Substitutions in an antibody Fv against a DUF1858 domain-containing protein

The starting design is an antibody Fv that sits on a DUF1858 domain-containing protein from Bacillota, using all three heavy-chain CDRs together with CDR-L1 and CDR-L3. Nothing here has been assayed, and all structures and binding effects are model predictions.

Target sequence: MDQIIIASNTSVYELVNKYPQILEIMVDLGFKDIVKPGILQTMGKVMTLEKGAKMKKIAWEEIVNKFEAKGFSIV

Starting design: VH: EVQLVESGAEVKKPGSSVKVSCMASGGNFSKDTFSWVRQAPGQGLEWMGGILVRYGAENYAQKFQGRVTITADASTSTVYMELSSLRSEDTAVYYCAREAWTGGGGYYGGAMDVWGQGTTVTVSS VL: QSALTQPASLSGSPGQSITISCSGSSSDIGDDNYVSWYQQHPGKAPKLIIYDVSKRPSGVSDRLSGSKSGTTASLTISGLQAEDEADYYCSSLTKLGKYVFGGGTKLTVL

Co-folded model of the target and the binder:
């Protein structure tokens, strides 16, 4: 089964730019501030999934599982 | 092509509220971010706030926090701006504007590329 | 209240080049901030002429160019024409995801 490979150190801005569906996955995981107007283009450039998970106290395994269910493999 | 058409001019008394509408045609309304920008007579442009329609997510200028509410109705492709507790200094032309987010590194990062014609709101006793 | 400072007015003769400055704090107009420019003719809505500091939308003349150095952005109009007579506004997307505008520059072509 083909999955899209994404790097854990890629900024959220870059991820969403390349794969717009990632934004929905992040909202479903509880990252709701990223969808406020202007935030993705600014704070999203320095934010990564790993940093966001630590800030929101979301288990990294939960992040990986949600992304894998949507066709993304985090490396 | 995207077009934004705003509601007609309003005359309001101090202390009341105004709700201006902005109807979008063309484009993909649900994926767009819309802003409201005002311009008092003889003055410059002032950003009030915006909304990313798909998520109903809002951001406001600090000056207007608590007085402005921006909403969207995807079924009618319409964005609204409501400003409460009106004062004479709120007399201005109110513009809606679009910032399209493309997800693919598109042209619209951090700019307002399509503007409505403006709605004049006059606040007088 | 303008977070960004522009000259209130400038003038130039047809065929000349002019540059409009736009200065702000490092938090308002710094290394990572998006900068855009808008042209507004009397009675009309603003029109986007420059985005992301130096990029032109489709249909905007290559006589208009943008740049940024430090906390100052610049709009240059070369080959000045009568139709360039308008108000010009710079804008920045700040770190908090909020837009700020300059006070505007009235450009007169003499």
């Amino acid at each position: 089964m083909d999955q899209i490979i994404i790097a854990s150190n890629t900024s959220v801005y870059e991820l969403v730019n390349k794969y717009p569906q990632i934004l929905e996955i992040m909202v479903d995981l509880g990252f709701k501030d990223i969808v406020k107007p202007g935030i993705l283009q600014t704070m999203g450039k320095v934010m990564t999934l790993e940093k966001g998970a630590k800030m929101k106290k979301i288990a990294w395994e939960e992040i990986v599982n949600k992304f894998e269910a949507k066709g993304f493999s985090i490396v | 092509e995207v077009q934004l058409v705003e509601s007609g001019a309003e005359v309001k008394k101090p202390g009341s509220s105004v709700k201006v509408s902005c109807m979008a045609s063309g484009g993909n309304f649900s994926k767009d971010t819309f802003s409201w920008v005002r311009q008092a007579p003889g003055q410059g442009l002032e950003w009030m706030g915006g909304i990313l329609v798909r998520y109903g997510a809002e951001n406001y200028a600090q000056k207007f926090q608590g007085r402005v509410t921006i909403t969207a109705d995807a079924s009618t492709s319409t964005v609204y701006m409501e400003l409460s507790s009106l004062r004479s200094e709120d007399t201005a032309v109110y513009y809606c504007a679009r910032e399209a987010w493309t997800g693919g590194g598109g042209y619209y990062g951090g700019a307002m590329d399509v503007w409505g014609q403006g709605t004049t709101v006059t606040v007088s006793s | 209240q303008s977070a960004l400072t522009q000259p209130a007015s400038l003038s130039g003769s047809p065929g000349q080049s002019i540059t409009i400055s736009c200065s702000g704090s490092s938090s308002d107009i710094g290394d990572d901030n998006y900068v855009s420019w808008y042209q507004q003719h009397p009675g009309k809505a603003p029109k986007l002429i420059i985005y992301d500091v130096s990029k032109r939308p489709s249909g905007v003349s290559d006589r208009l160019s943008g740049s940024k150095s430090g906390t100052t952005a610049s709009l240059t109009i070369s080959g000045l024409q009568a139709e360039d007579e308008a108000d010009y506004y710079c804008s920045s997307l700040t770190k908090l995801g909020k837009y700020v505008f300059g006070g505007g520059t009235k450009l007169t072509v003499l």

Binder residues carry the prefix H: (heavy) or L: (light), and target residues have none. Numbering is sequential along each chain.

In the starting model, H:T33, H:L52 and H:N59 gather around P37 in a target loop, and H:N59 hydrogen-bonds to its backbone. H:L52, H:Y55 and H:A57 cover V35, and H:R54 forms a salt bridge with E24. In CDR-H3, H:W101 lies on a hydrophobic patch, H:E99 hydrogen-bonds to Q41, and the backbones of H:G104 and N17 pair. L:Y34 and L:L93 flank Q41.

(1) The candidate combines H:L52P, H:G105N and L:Y34W. In the parent, H:L52 rests on V35 and P37, H:G105 has no stable contact, and L:Y34 hydrogen-bonds to Y13 and K45 while lying against Q41 and K45. Owing to these substitutions, the complex is predicted to weaken, and the parent is kept. No reliable pose emerges. Proline may distort CDR-H2, or tryptophan may be too bulky beside Q41 and K45.

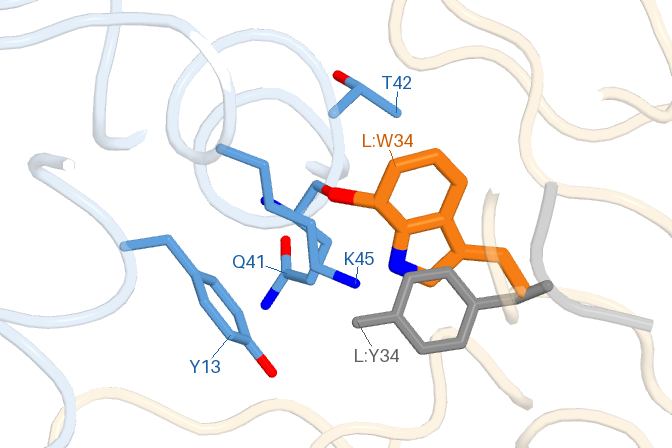
L:Y34W is shown with the old side chain gray, the new one orange, and target residues Y13, Q41, T42 and K45 blue. These views use one predicted model apiece and draw its polar contacts as dashes; a bond that most other predictions lack is treated as absent in the text.

(2) H:T33A shortens a residue that touches P37, and H:W101I replaces the ring covering V16, P20, L23 and L40. Carrying both, the binder is predicted to be far weaker than the parent, which stays. The candidate cannot be placed with confidence. Both side chains shrink, so lost hydrophobic packing is a plausible cause.

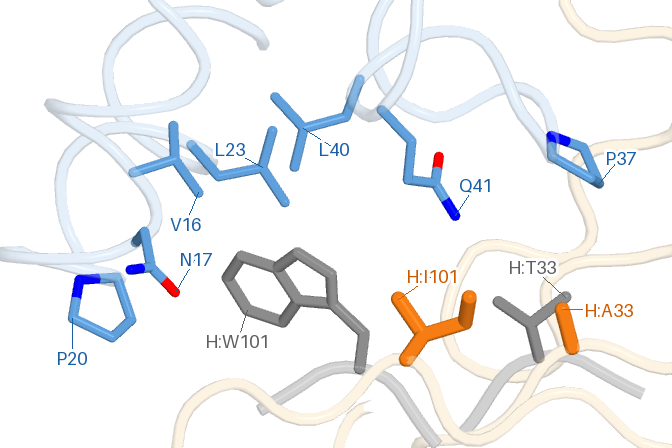
H:W101I and H:T33A are shown with target residues V16, P20, L23, P37 and L40.

(3) H:Y55I changes the ring that meets L23, V27 and V35, and L:G97D alters a glycine grazing P37, G38, I39 and T42. After these substitutions, the binder is expected to bind much more loosely, and neither is kept. Its pose is uncertain. Isoleucine may not span the same nonpolar surface, and aspartate may force a charge against the target loop.

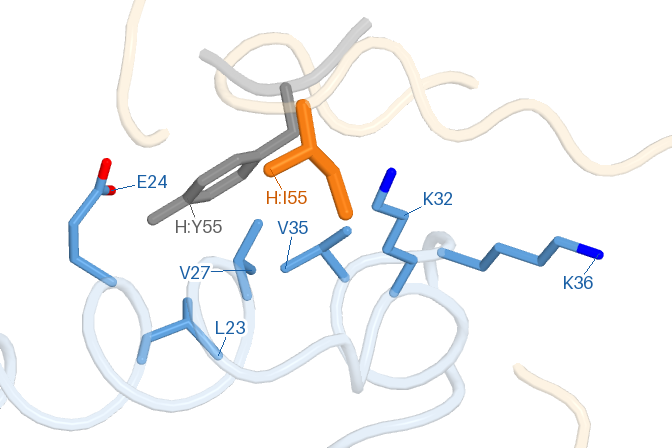
H:Y55I is overlaid on the parent's pose near target residues L23, E24, V27 and V35.

(4) H:A57I, H:E58I and H:G103L are made together. H:A57 sits against V35, while H:E58 only brushes K36 and P37, as H:G103 does N17 and P20. This candidate's computed binding is far weaker than that of the parent, which is retained. No dependable pose is available, but a branched side chain at H:57 could crowd V35.

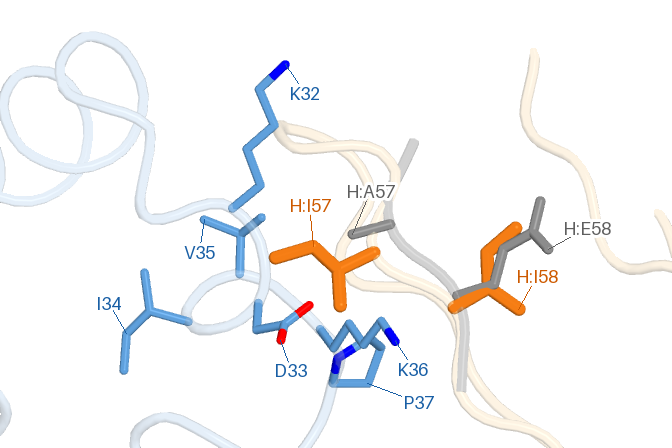
H:A57I and H:E58I are overlaid on the parent's pose beside target residues K32 through P37.

(5) The candidate carries H:I51D, L:Y34L and L:G97F. H:I51 and L:G97 lightly touch the P37 loop, and L:Y34 engages Y13, Q41 and K45. If the binder takes on all three, its engagement is predicted to be severely impaired, so the parent stands. The binding mode is unresolved. Aspartate may destabilize a normally inward-facing position in CDR-H2, and phenylalanine may not fit where glycine does.

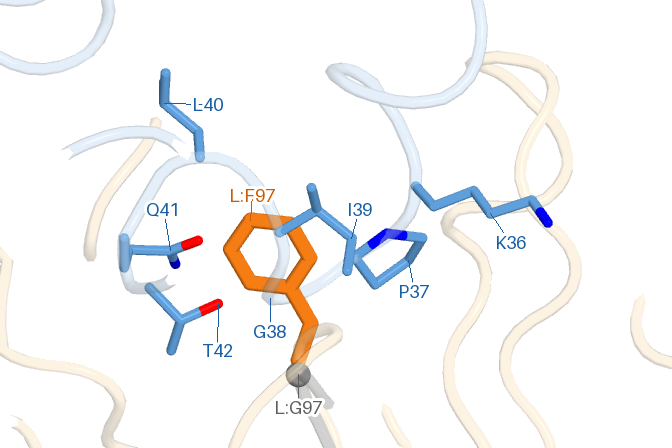
L:G97F is overlaid on the parent's pose beside target residues K36 through T42.

(6) H:Y55W enlarges the ring on L23, V27 and V35, and L:Y34F removes the hydroxyl from the residue that hydrogen-bonds to Y13 and K45. The pair is predicted to make the binder tighter, and this candidate becomes the parent. H:W55 keeps the earlier contacts and adds E24, while L:F34 lies against Y13, Q41 and K45. Elsewhere, H:N59 reaches K36 and L:D32 gains a backbone hydrogen bond to K45. Broader packing may explain the gain, and the tyrosine's hydrogen bonds appear dispensable, although neither substitution is tested alone.

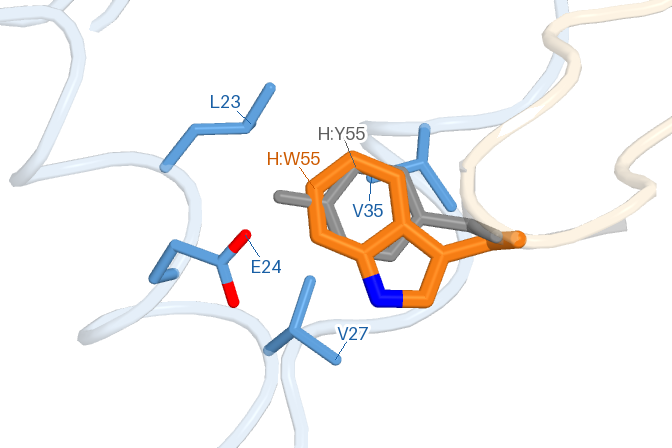
H:Y55W is shown with target residues L23, E24, V27 and V35.

(7) H:E99L replaces a hydrogen-bond partner of Q41, and H:G103Y adds a ring where this parent has no persistent contact. With these substitutions, the modelled complex stays about as strong as before, and the parent is unchanged. H:L99 only grazes P37, H:Y103 settles on P20 and L23, and the K36 contact passes from H:N59 to H:A57. New packing may offset the lost hydrogen bond.

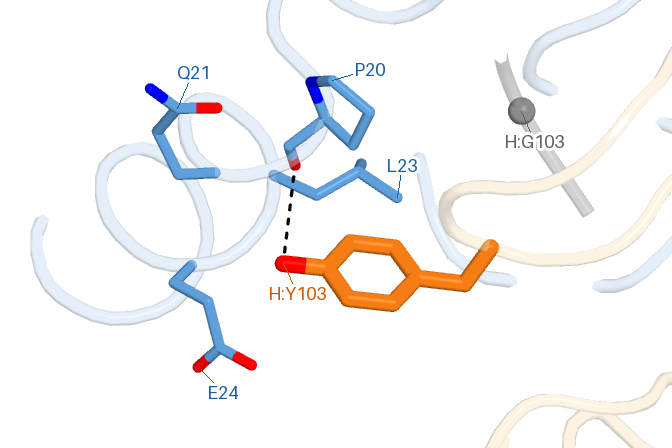
H:G103Y is shown near target residues P20, Q21, L23 and E24, with the parent overlaid on the candidate's pose.

(8) H:G50F and H:G104W replace two glycines, the first skimming P37 and the second now lacking a steady partner. Carrying these rings, the binder is expected to be much weaker than the parent, and both are dropped. The model finds no convincing placement. Phenylalanine may lack room at the base of CDR-H2, though tryptophan could also disturb CDR-H3.

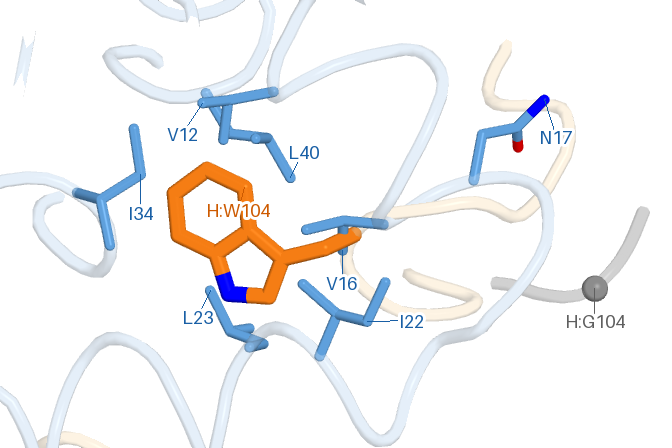
H:G104W is overlaid on the parent's pose near target residues V16, N17, L23 and L40.

(9) H:T33V changes a residue resting on P37, and L:F34L replaces the ring against Y13, Q41 and K45. After both, the binder is predicted to bind about as before, and the parent remains. H:V33 still meets P37, whereas L:L34 retains only Q41. Valine's resemblance to threonine suggests that shape matters more than the hydroxyl at H:33. A ring at L:34 seems not to be essential in this background.

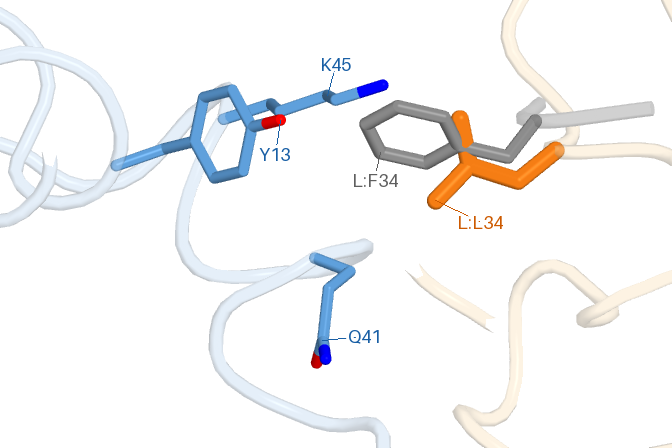
L:F34L is shown with target residues Y13, Q41 and K45.

(10) H:I51Y alters a residue at the fringe of P37, and H:Y108I one with no consistent target contact. The predicted binding of this candidate is stronger than that of the parent, which it replaces. H:Y51 remains peripheral, but H:I108 now lies against V16 and N17. The smaller aliphatic side chain may let CDR-H3 settle on this helix, although an indirect contribution from H:Y51 is possible.

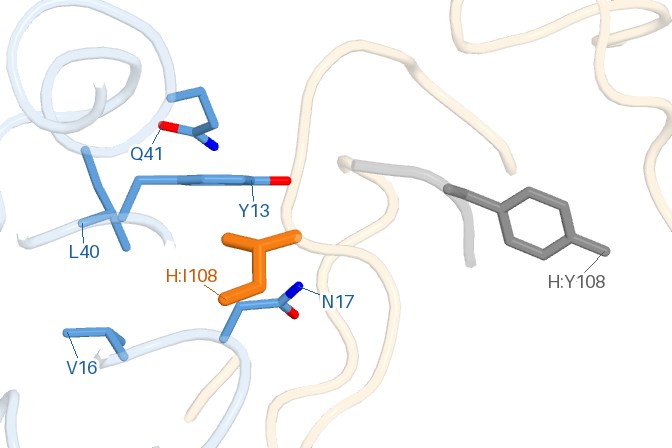
H:Y108I is shown near target residues Y13, V16, N17, L40 and Q41, with the parent overlaid on the candidate's pose.

(11) H:E58D and L:L96F affect marginal contacts, the former with K36 and P37 and the latter with I39. If the binder takes on both, its engagement is expected to be roughly preserved, and neither is carried forward. H:D58 stays marginal, while L:F96 reaches M43. That added contact brings no evident benefit, perhaps because it lies at the rim.

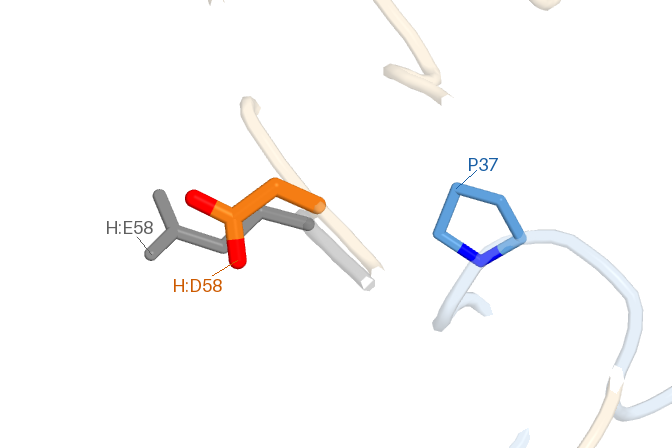
H:E58D is shown with target residue P37.

(12) H:W55R replaces the ring on L23, E24, V27 and V35, and H:G106E changes a glycine that brushes N17. Together they make the binder far looser in the prediction, and the parent is kept. No pose is well supported. Although arginine could pair with E24, it is probably a poor cover for the surrounding nonpolar residues. Glutamate may also restrict CDR-H3.

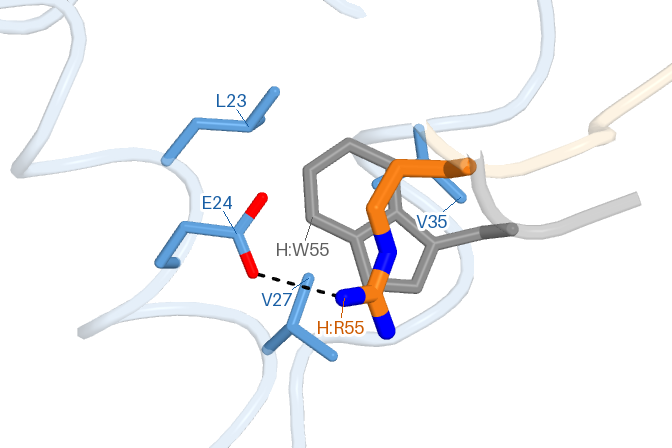
H:W55R is shown with target residues L23, E24, V27 and V35.

(13) L:D32A alters a residue with a backbone hydrogen bond to K45, and L:L93N replaces the leucine against G38, Q41 and T42. Owing to this pair, the computed complex weakens sharply, and the parent stays. The new contacts cannot be assigned reliably. Asparagine may put a polar amide where nonpolar packing is needed, and losing aspartate removes a negative charge near K45.

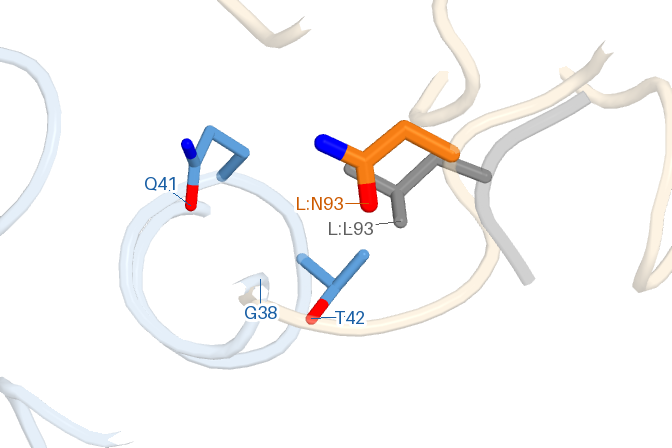
L:L93N is overlaid on the parent's pose beside target residues G38, Q41 and T42.

(14) The candidate combines H:D32Y, H:G104L and H:G109Q. H:D32 has no stable contact, H:G104 grazes N17 and P20, and H:G109 grazes Q41. Carrying all three, the binder is predicted to be stronger, and it becomes the parent. H:Q109 makes a backbone hydrogen bond to Q41, while neither H:Y32 nor H:L104 holds a target contact. The unchanged H:Y107 now lies against Y13 and E14 and hydrogen-bonds to E14. Replacing two glycines may favor a CDR-H3 conformation that presents this tyrosine, but no single substitution can be credited.

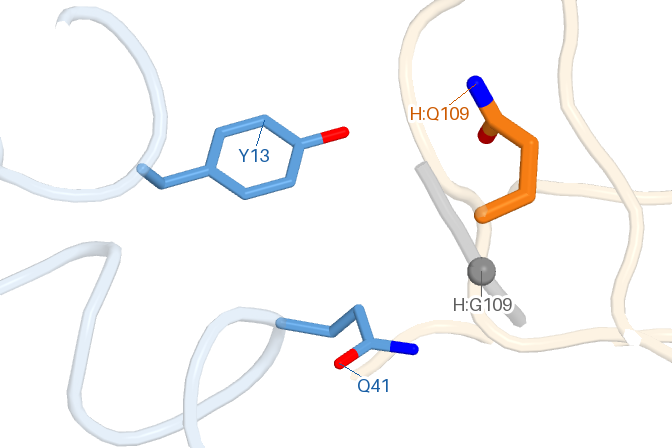
H:G109Q is shown with target residues Y13 and Q41.

(15) H:T33S removes a methyl group beside P37, and L:F34I replaces the ring next to Y13, Q41 and K45. After these substitutions, the binder is expected to bind far more loosely, and the parent is retained. H:S33 scarcely reaches P37, and L:I34 keeps only Q41. H:Y107 also loses E14, and H:Q109 loses its bond to Q41. Leucine at L:34 shows the same reduced contact without a net penalty in candidate 9, so the cause may be the smaller H:33, isoleucine's branching, or disruption of the newer CDR-H3 contacts.

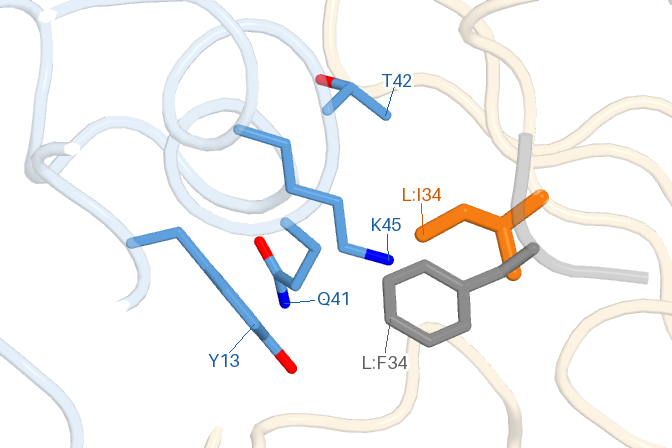
L:F34I is shown with target residues Y13, Q41, T42 and K45.

(16) H:A57L enlarges the residue on V35, and L:D32G removes a side chain from a position now only lightly touching K45 and V46. This candidate's predicted binding is far weaker than that of the parent, which stands. Yet H:L57 meets V35 and K36, L:G32 makes a backbone hydrogen bond to K45, and H:L52 picks up P37. These contacts do not explain the result. Strain at H:57 or lost charge at L:32 would be consistent with candidates 4 and 13, respectively.

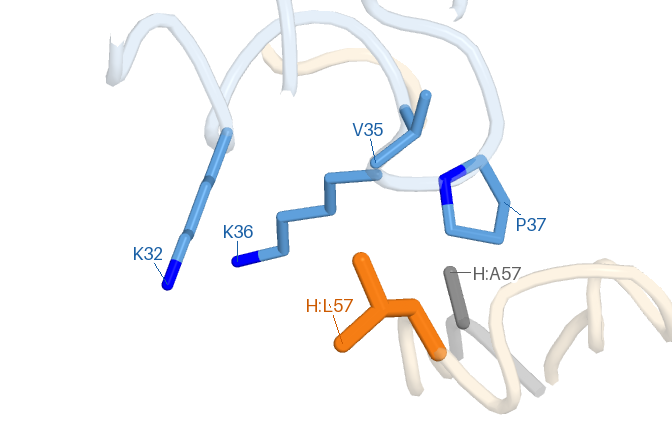
H:A57L is shown with target residues K32, V35, K36 and P37.

The best design overall is candidate 14, which is predicted to bind far better than the start and has a confidently modelled interface. It carries H:D32Y, H:I51Y, H:Y55W, H:G104L, H:Y108I, H:G109Q and L:Y34F.

Final design: VH: EVQLVESGAEVKKPGSSVKVSCMASGGNFSKYTFSWVRQAPGQGLEWMGGYLVRWGAENYAQKFQGRVTITADASTSTVYMELSSLRSEDTAVYYCAREAWTGLGGYIQGAMDVWGQGTTVTVSS VL: QSALTQPASLSGSPGQSITISCSGSSSDIGDDNFVSWYQQHPGKAPKLIIYDVSKRPSGVSDRLSGSKSGTTASLTISGLQAEDEADYYCSSLTKLGKYVFGGGTKLTVL

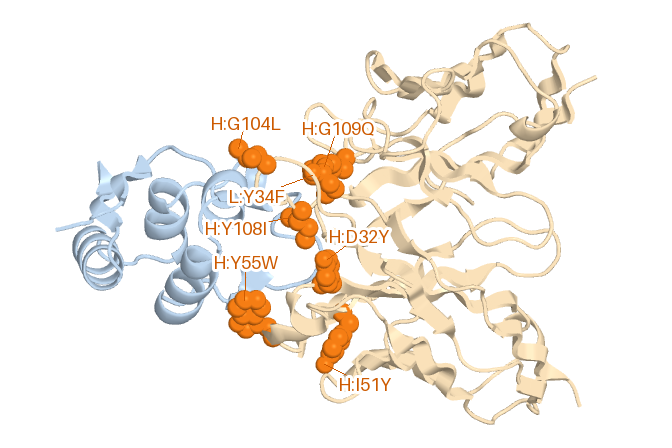
The whole final complex is shown with the target pale blue, the binder pale orange, and side chains that differ from the start as orange spheres.

Because every candidate changes several residues, preferences at single positions remain inferences. The predictions favor a large aromatic at H:55 over L23 and V35, next to the salt bridge from H:R54 to E24. Around V35 and P37 they favor a close fit, with threonine or valine at H:33, leucine at H:52, alanine at H:57, and H:N59 bonding to the target backbone. Near Q41 they favor hydrophobic packing from L:F34 and L:L93, with hydrogen bonds from H:E99 and H:Q109. On the helix bearing Y13, E14 and N17, they favor a CDR-H3 presenting tyrosine at H:107 and isoleucine at H:108. H:W101, prominent at the start, is not among the final design's main contacts.

The predictions disfavor candidates that lose the ring at H:55, shrink H:33, enlarge H:57, put proline at H:52, make L:93 polar, or remove the aspartate at L:32. They also argue against bulk at H:G50 and against bulk or charge at L:G97, where the P37 loop appears to leave little room.